User: What surface does this nanobody cover on the divalent-cation tolerance protein CutA from Hyphomicrobium?

Target: MSTNDKPPSRDIEEEPATPAGDVVMIYATFPDRSAALALGRELVEQGLAGCINVLPAMTSIYVWKGETETAEEAVLIAKLSRQGADRAVAHIVANHPYETPAVLVVPVVGGSSDYLNWVVGGTRP

Starting nanobody: QVQLVESGGGLVRTGGSLRLSCAASGSTSDIDLWKWYRQAPGLQREWIATIKSSGSIYYASSVEGRFTGSRENEETVYLYLNNLEPEDTAVYYCEVWIAKKSKSYWGQGTQVTVSS

Predicted structure:
């Protein structure tokens, strides 16, 4: 039964068109909640992110000039299509109060499909 | 406690040039970012350039190569608008951000009108 043993061309008709890699998160740190909110709002309004979240407080610990430093900061998380990531990073860097801000792109490897679709649809192409 | 005044707008022909200025008064030594925006009637405000206190300057792709920002001192920045086209017609705004106060201040804007 040779023809029945071949897999059908199911990837043409049955394949979901939702690759997990179509969404990324951007993680960026800010001196405070107000700065993160101001820039995060702009990302959404300009279609650079589908949505954003602000974590209003976190503690950063790092070494600076040989000393361990502690700072209180805020976190911006932006969710957007992968195709828009470079534009979003560039906008955050250009408008960040720090000269060399922490701005990281984190791949999304899965999630609820309706939410992932919504994020991509909210990000301009 | 920072006040901003934009100036230098006006009517110019297509292909013309203008120099906009943003003059700050008050407690200006703590300004971290100088930002230029523009807004045409009925459209959303558009970011066009940022000048950081470090001297780094960034431009939106829509104006890169035609507009040039500069910082004269702690109180004044300029935006040179070259090769103007009718789609550059807008009110141009200056904003400053002061991280230590978590606060921005805005000017009232200066009108730029580019005629064909």
């Amino acid at each position: 039964m040779s023809t029945n043993d071949k897999p059908p061309s199911r990837d043409i008709e049955e394949e979901p068109a939702t690759p997990a890699g179509d969404v990324v998160m951007i993680y960026a740190t800010f001196p405070d909640r107000s700065a993160a909110l101001a820039l995060g709002r702009e990302l959404v309004e300009q279609g650079l992110a589908g949505c954003i979240n602000v974590l209003p407080a976190m503690t950063s610990i790092y070494v600076w000039k040989g000393e361990t430093e502690t700072a209180e900061e805020a976190v911006l998380i932006a969710k957007l299509s992968r195709q828009g990531a470079d534009r979003a990073v560039a906008h955050i860097v250009a408008n960040h109060p720090y000269e060399t801000p922490a701005v990281l792109v984190v791949p999304v490897v899965g999630g609820s499909s309706d939410y992932l679709n919504w994020v991509v649809g909210g990000t301009r192409p | 406690q920072v006040q901003l005044v934009e100036s230098g707008g006006g009517l110019v022909r297509t292909g013309g040039s203008l120099r906009l200025s943003c003059a700050a008064s008050g407690s200006t030594s703590d300004i971290d970012l100088w930002k230029w925006y523009r807004q045409a009637p009925g459209l959303q405000r558009e970011w066009i350039a940022t000048i950081k206190s470090s001297g780094s300057i960034y431009y939106a792709s829509s104006v890169e190569g035609r507009f040039t920002g500069s910082r004269e001192n702690e109180e004044t920045v300029y935006l040179y608008l070259n090769n103007l086209e009718p789609e550059d017609t807008a009110v141009y705004y200056c904003e400053v951000w002061i991280a230590k106060k978590s606060k921005s201040y805005w000017g009232q804007g200066t009108q730029v009108t580019v005629s064909s």

Model: It covers the target's helical residues His91 to Asn95, the following loop through Glu99, and a neighboring patch including Asp32, Ala35 and Glu42. Numbering is sequential along each chain, with no antibody scheme. The structures are modeled, so every effect on binding is a prediction, not a measurement.

User: How does T50G fare?

Model: The binder's Thr50, in CDR2, rests against target Ala94 and hydrogen-bonds to Asn95. The predicted effect is strongly negative. No reliable pose emerges, perhaps because glycine leaves a gap or loosens the backbone. The starting sequence remains the working design.

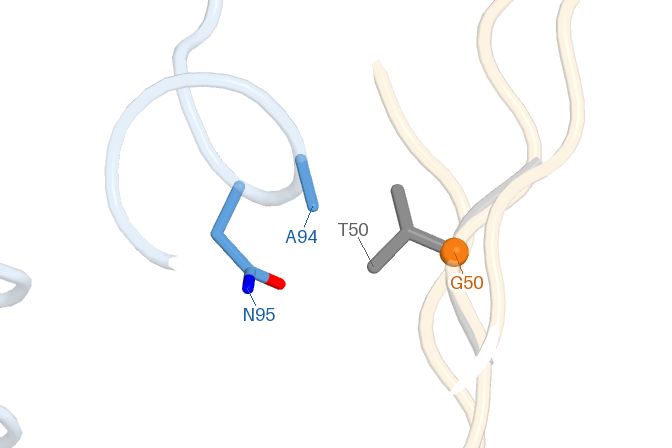
T50G is overlaid on the earlier pose near target Ala94 and Asn95, with old side chains gray, new ones orange and target residues blue. In every panel, a dashed line is a polar contact in that particular model; the text counts only contacts that most of the models share.

User: What about Y58N with S102T?

Model: Tyr58 in CDR2 lies against target Val93 and Ala94, while Ser102 in CDR3 hydrogen-bonds to target Asp32. This candidate ranks far worse and cannot be placed with confidence. Lost aromatic packing may contribute, but the swaps' effects cannot be separated.

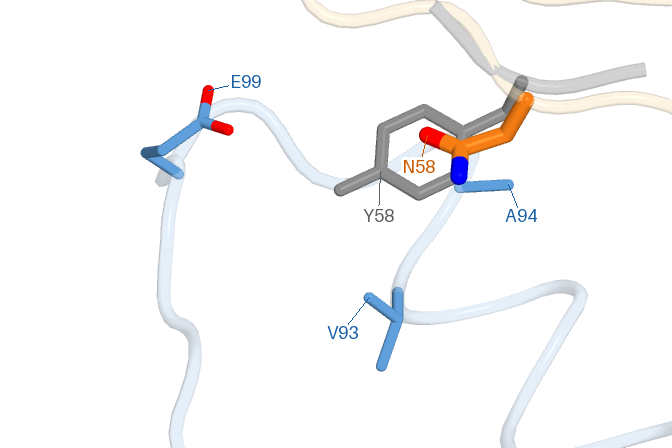
Y58N is shown with target Val93, Ala94 and Glu99.

User: And A99M?

Model: The binder's Ala99, in CDR3, only grazes target Asp32 and Pro97. Predicted affinity is higher with methionine. It settles against target Pro31 and Tyr98, suggesting that the longer chain reaches nonpolar surface that alanine cannot. A99M joins the working design.

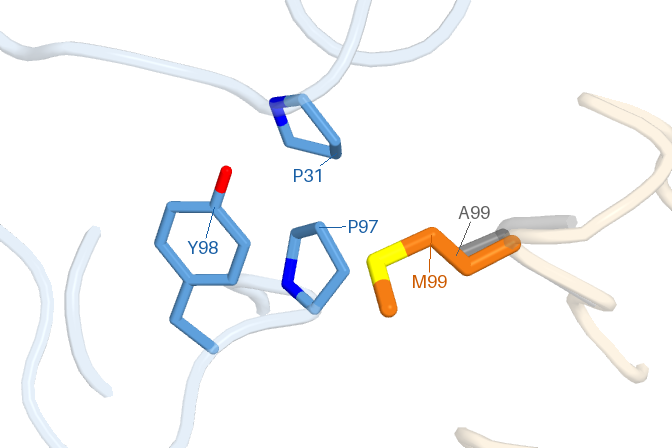
A99M appears beside target Pro31, Pro97 and Tyr98.

User: What does Y58Q do?

Model: It replaces the ring covering target Val93 and Ala94, this time as a lone swap. The change is computed to be highly unfavorable, with no dependable pose. A flexible, polar amide is probably a poor cover for that nonpolar patch, so Tyr58 stays.

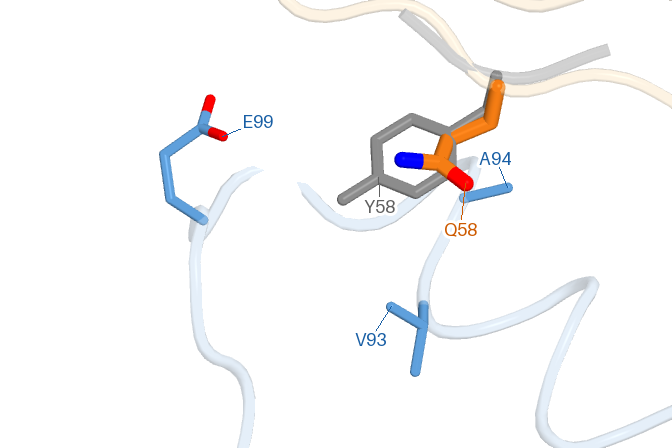
Y58Q is drawn with target Val93, Ala94 and Glu99.

User: How about T50A together with S56T?

Model: Thr50 meets target Ala94 and bonds to Asn95, and Ser56, also in CDR2, hydrogen-bonds to target Glu99. The pair is superior by the score, and both enter the working design.

Ala50 just brushes Ala94 and gives up the Asn95 bond, which thus seems dispensable, while Thr56 keeps the bond to Glu99. Binder Lys52 gains packing against Glu99, and binder Leu33 loses it against target His96. Alanine may keep a backbone restraint that glycine lacks, and threonine may steady CDR2, but neither earns the credit alone.

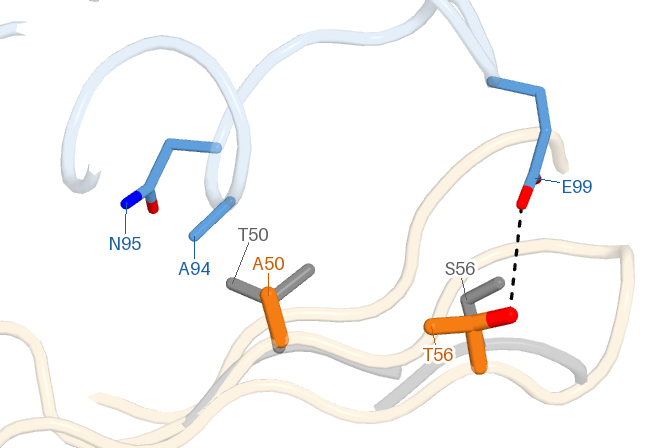
T50A and S56T are shown with target Ala94, Asn95 and Glu99.

User: What happens with A50T and T56D?

Model: Ala50 lightly touches target Ala94, and Thr56 bonds to target Glu99. This candidate ranks worse than the working design. Thr50 recovers its bond to Asn95, but Asp56 puts a negative charge beside Glu99. Binder Ser54 and Lys52 lose contacts with that glutamate, and Lys52 also loses its bond to the target's Tyr98 backbone. Charge repulsion is the likely cause, though it is not isolated.

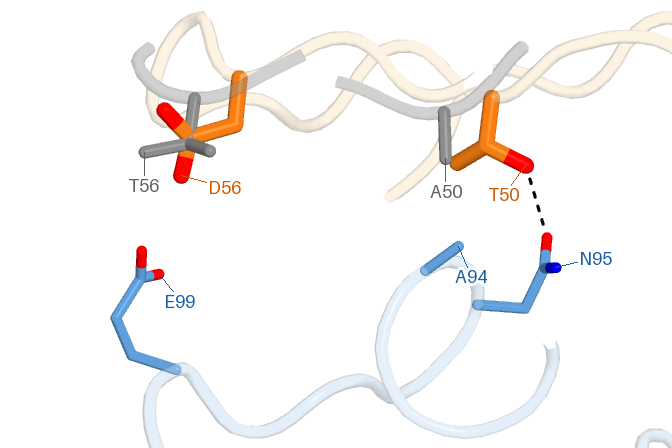
A50T and T56D appear with target Ala94, Asn95 and Glu99.

User: And W97Y?

Model: The binder's Trp97, in CDR3, leans on target Ser34, Ala35 and Pro97. Here the predicted effect is positive. Tyrosine fits against target Pro31, Ala35 and Pro97 and hydrogen-bonds to Asp32. Binder Ser102 gains a backbone bond to Ser34, although Lys52 and Met99 lose packing against target Glu99 and Pro97, respectively. A hydroxyl-bearing ring plausibly suits this nonpolar patch with its acidic edge. W97Y is carried forward.

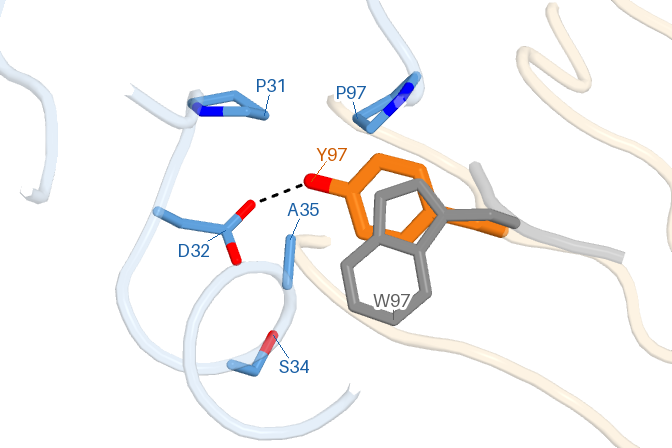
W97Y is shown among target Pro31, Asp32, Ser34, Ala35 and Pro97.

User: What about D32Y on the binder?

Model: This CDR1 aspartate scarcely reaches target Pro97. Predicted affinity is lower with tyrosine, so the swap is dropped. The ring makes equally little contact. Around target Glu99, binder Thr56 loses its bond, while Lys52 gains packing and Ser54 a backbone bond. These mixed shifts do not clearly explain the result.

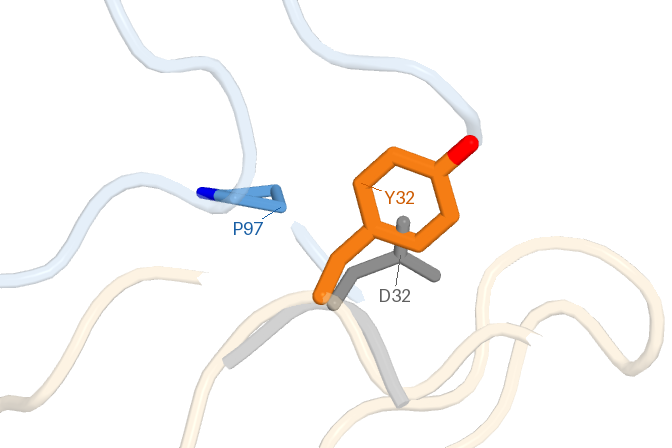
D32Y is drawn near target Pro97.

User: How do K52H and Y97K fare together?

Model: Lys52 in CDR2 hydrogen-bonds to the target backbone at Val93, His96 and Tyr98. Tyr97 contacts target Pro31, Asp32, Ala35 and Pro97. The combination is far inferior by the score and has no trustworthy pose. Histidine may fall short of the backbone oxygens at the helix end, and lysine lacks tyrosine's flat face. Either could be responsible.

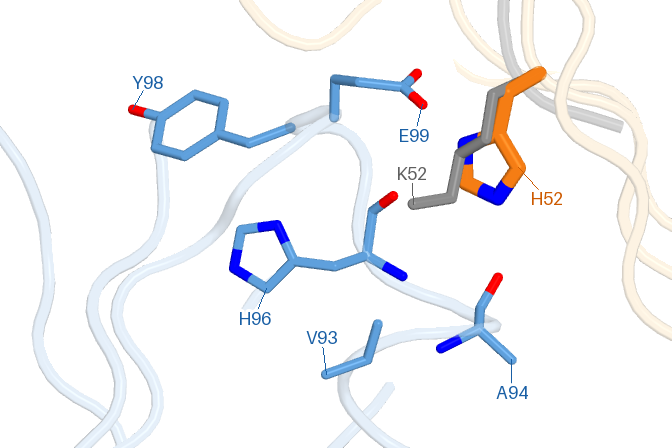
K52H is overlaid on the earlier pose with target Val93, Ala94, His96, Tyr98 and Glu99.

User: What does Y97G do?

Model: It removes the ring lying against target Pro31, Ala35 and Pro97, along with the bond to Asp32. Predicted affinity is much lower. The binder's placement becomes uncertain, presumably because glycine leaves that patch uncovered and makes CDR3 more flexible.

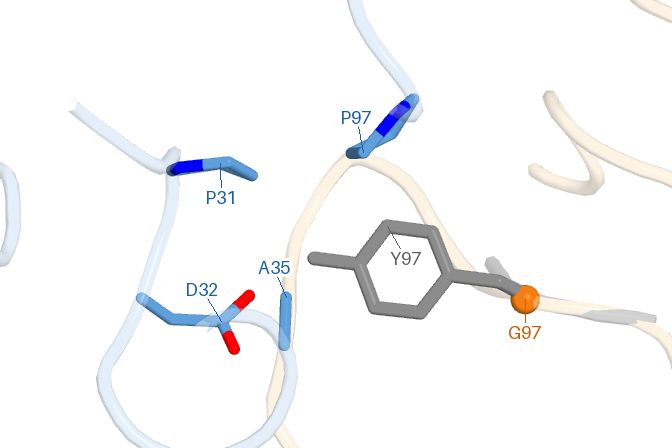
Y97G is laid onto the earlier pose beside target Pro31, Asp32, Ala35 and Pro97.

User: And S54T?

Model: Ser54 in CDR2 hydrogen-bonds to target Glu99. The predicted effect is about neutral. Threonine keeps the bond and adds packing against Glu99, suggesting that the hydroxyl matters more than the extra methyl. The working design keeps serine.

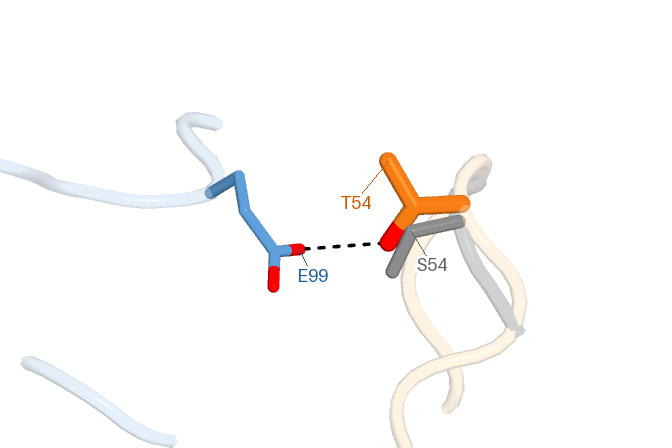
S54T appears beside target Glu99.

User: What about L33F with Y97P?

Model: Leu33 in CDR1 sits against target Pro97, which Tyr97 also contacts along with Pro31, Asp32 and Ala35. The pair is computed to be very unfavorable, and no convincing pose results. Proline could distort CDR3 and phenylalanine could crowd the target loop, but their shares are unknown.

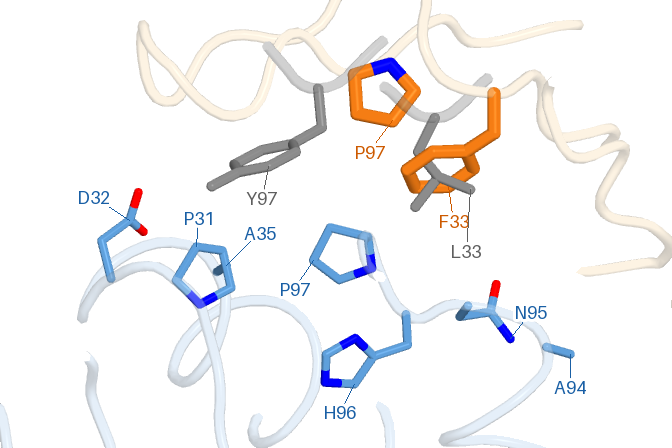
L33F and Y97P are shown with target Pro31, Asp32, Ala35 and Ala94 through Pro97.

User: And Y97K with M99D?

Model: Tyr97 covers target Pro31, Ala35 and Pro97 and bonds to Asp32, while Met99 lies against Pro31 and Tyr98. This candidate ranks far worse. There is no reliable pose to inspect, but placing charged groups on a largely nonpolar surface is probably costly.

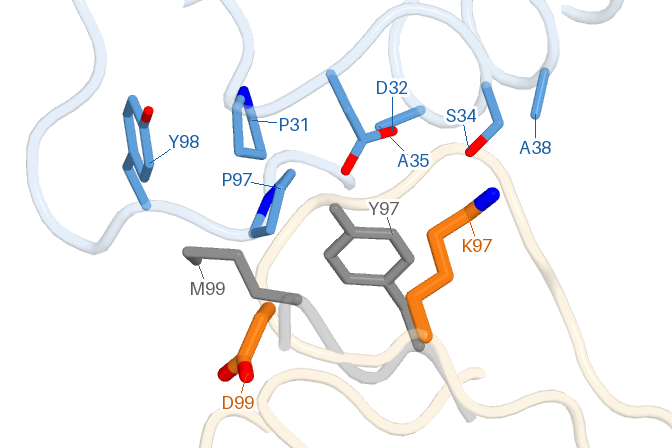
Y97K and M99D are overlaid on the earlier pose near target residues including Pro31, Asp32, Ala35, Pro97 and Tyr98.

User: How does Y97I compare?

Model: It replaces the same tyrosine, with its packing and its bond to target Asp32. The predicted effect is negative. Isoleucine only skims target Pro97, and binder Ser102 loses packing against Asp32. Elsewhere, binder Lys35 gains a salt bridge to target Glu42, and Leu33 and Lys52 gain packing against target Asn95 and Glu99, respectively. Hydrophobicity alone apparently cannot replace the ring's reach, so Tyr97 stays.

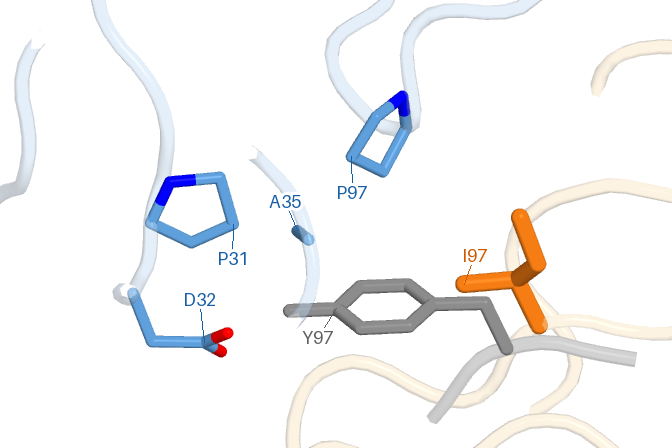
Y97I is drawn with target Pro31, Asp32, Ala35 and Pro97.

User: What happens with L33N?

Model: The binder's Leu33 rests on target Pro97. With asparagine, predicted affinity is far lower. The pose is unresolved, and a likely reason is that a polar amide makes a poor partner for proline's nonpolar ring.

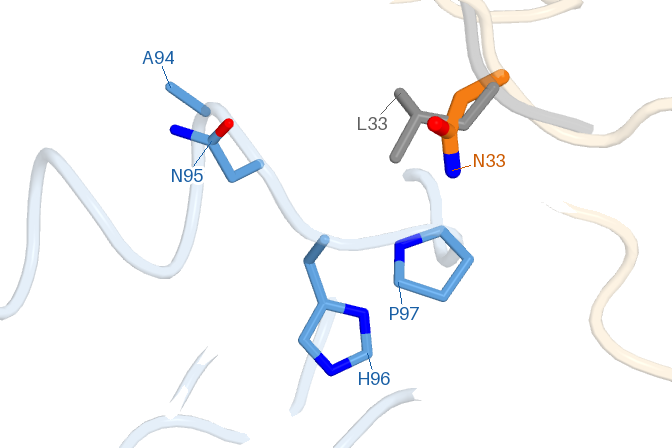
L33N is laid onto the earlier pose with target Ala94, Asn95, His96 and Pro97.

User: Which design comes out best overall?

Model: The one carrying T50A, S56T, W97Y and A99M. It ranks far better than the start, and its interface is predicted with confidence.

Final nanobody: QVQLVESGGGLVRTGGSLRLSCAASGSTSDIDLWKWYRQAPGLQREWIAAIKSSGTIYYASSVEGRFTGSRENEETVYLYLNNLEPEDTAVYYCEVYIMKKSKSYWGQGTQVTVSS

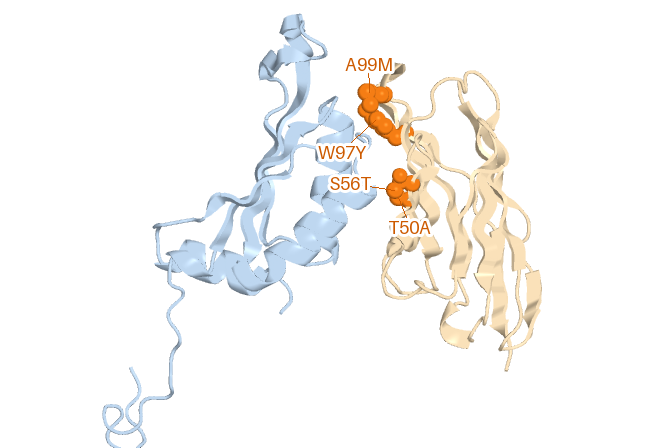
The whole final complex shows the target in pale blue, the binder in pale orange and the changed side chains as orange spheres.

User: So what does this target want from a binder?

Model: The predictions favor nonpolar cover for the target's prolines and helix end. Binder position 97 does best with an aromatic ring that can also bond to target Asp32, and position 99 with a long nonpolar chain reaching target Pro31 and Tyr98. Leu33 covers target Pro97, and Tyr58 covers target Val93 and Ala94.

They also favor small hydroxyl side chains at 54 and 56 facing target Glu99, with alanine accepted at 50. The best model keeps Lys52 bonded to the target backbone, Lys35 and Trp47 to target Asn95, and Tyr37 to target Glu42, though none of these is varied alone.

The predictions argue against glycine at 50, polar amides at 33 or 58, tyrosine at 32 and losing the ring at 97. On the evidence of paired swaps only, acidic residues at 56 and 99 also look best avoided.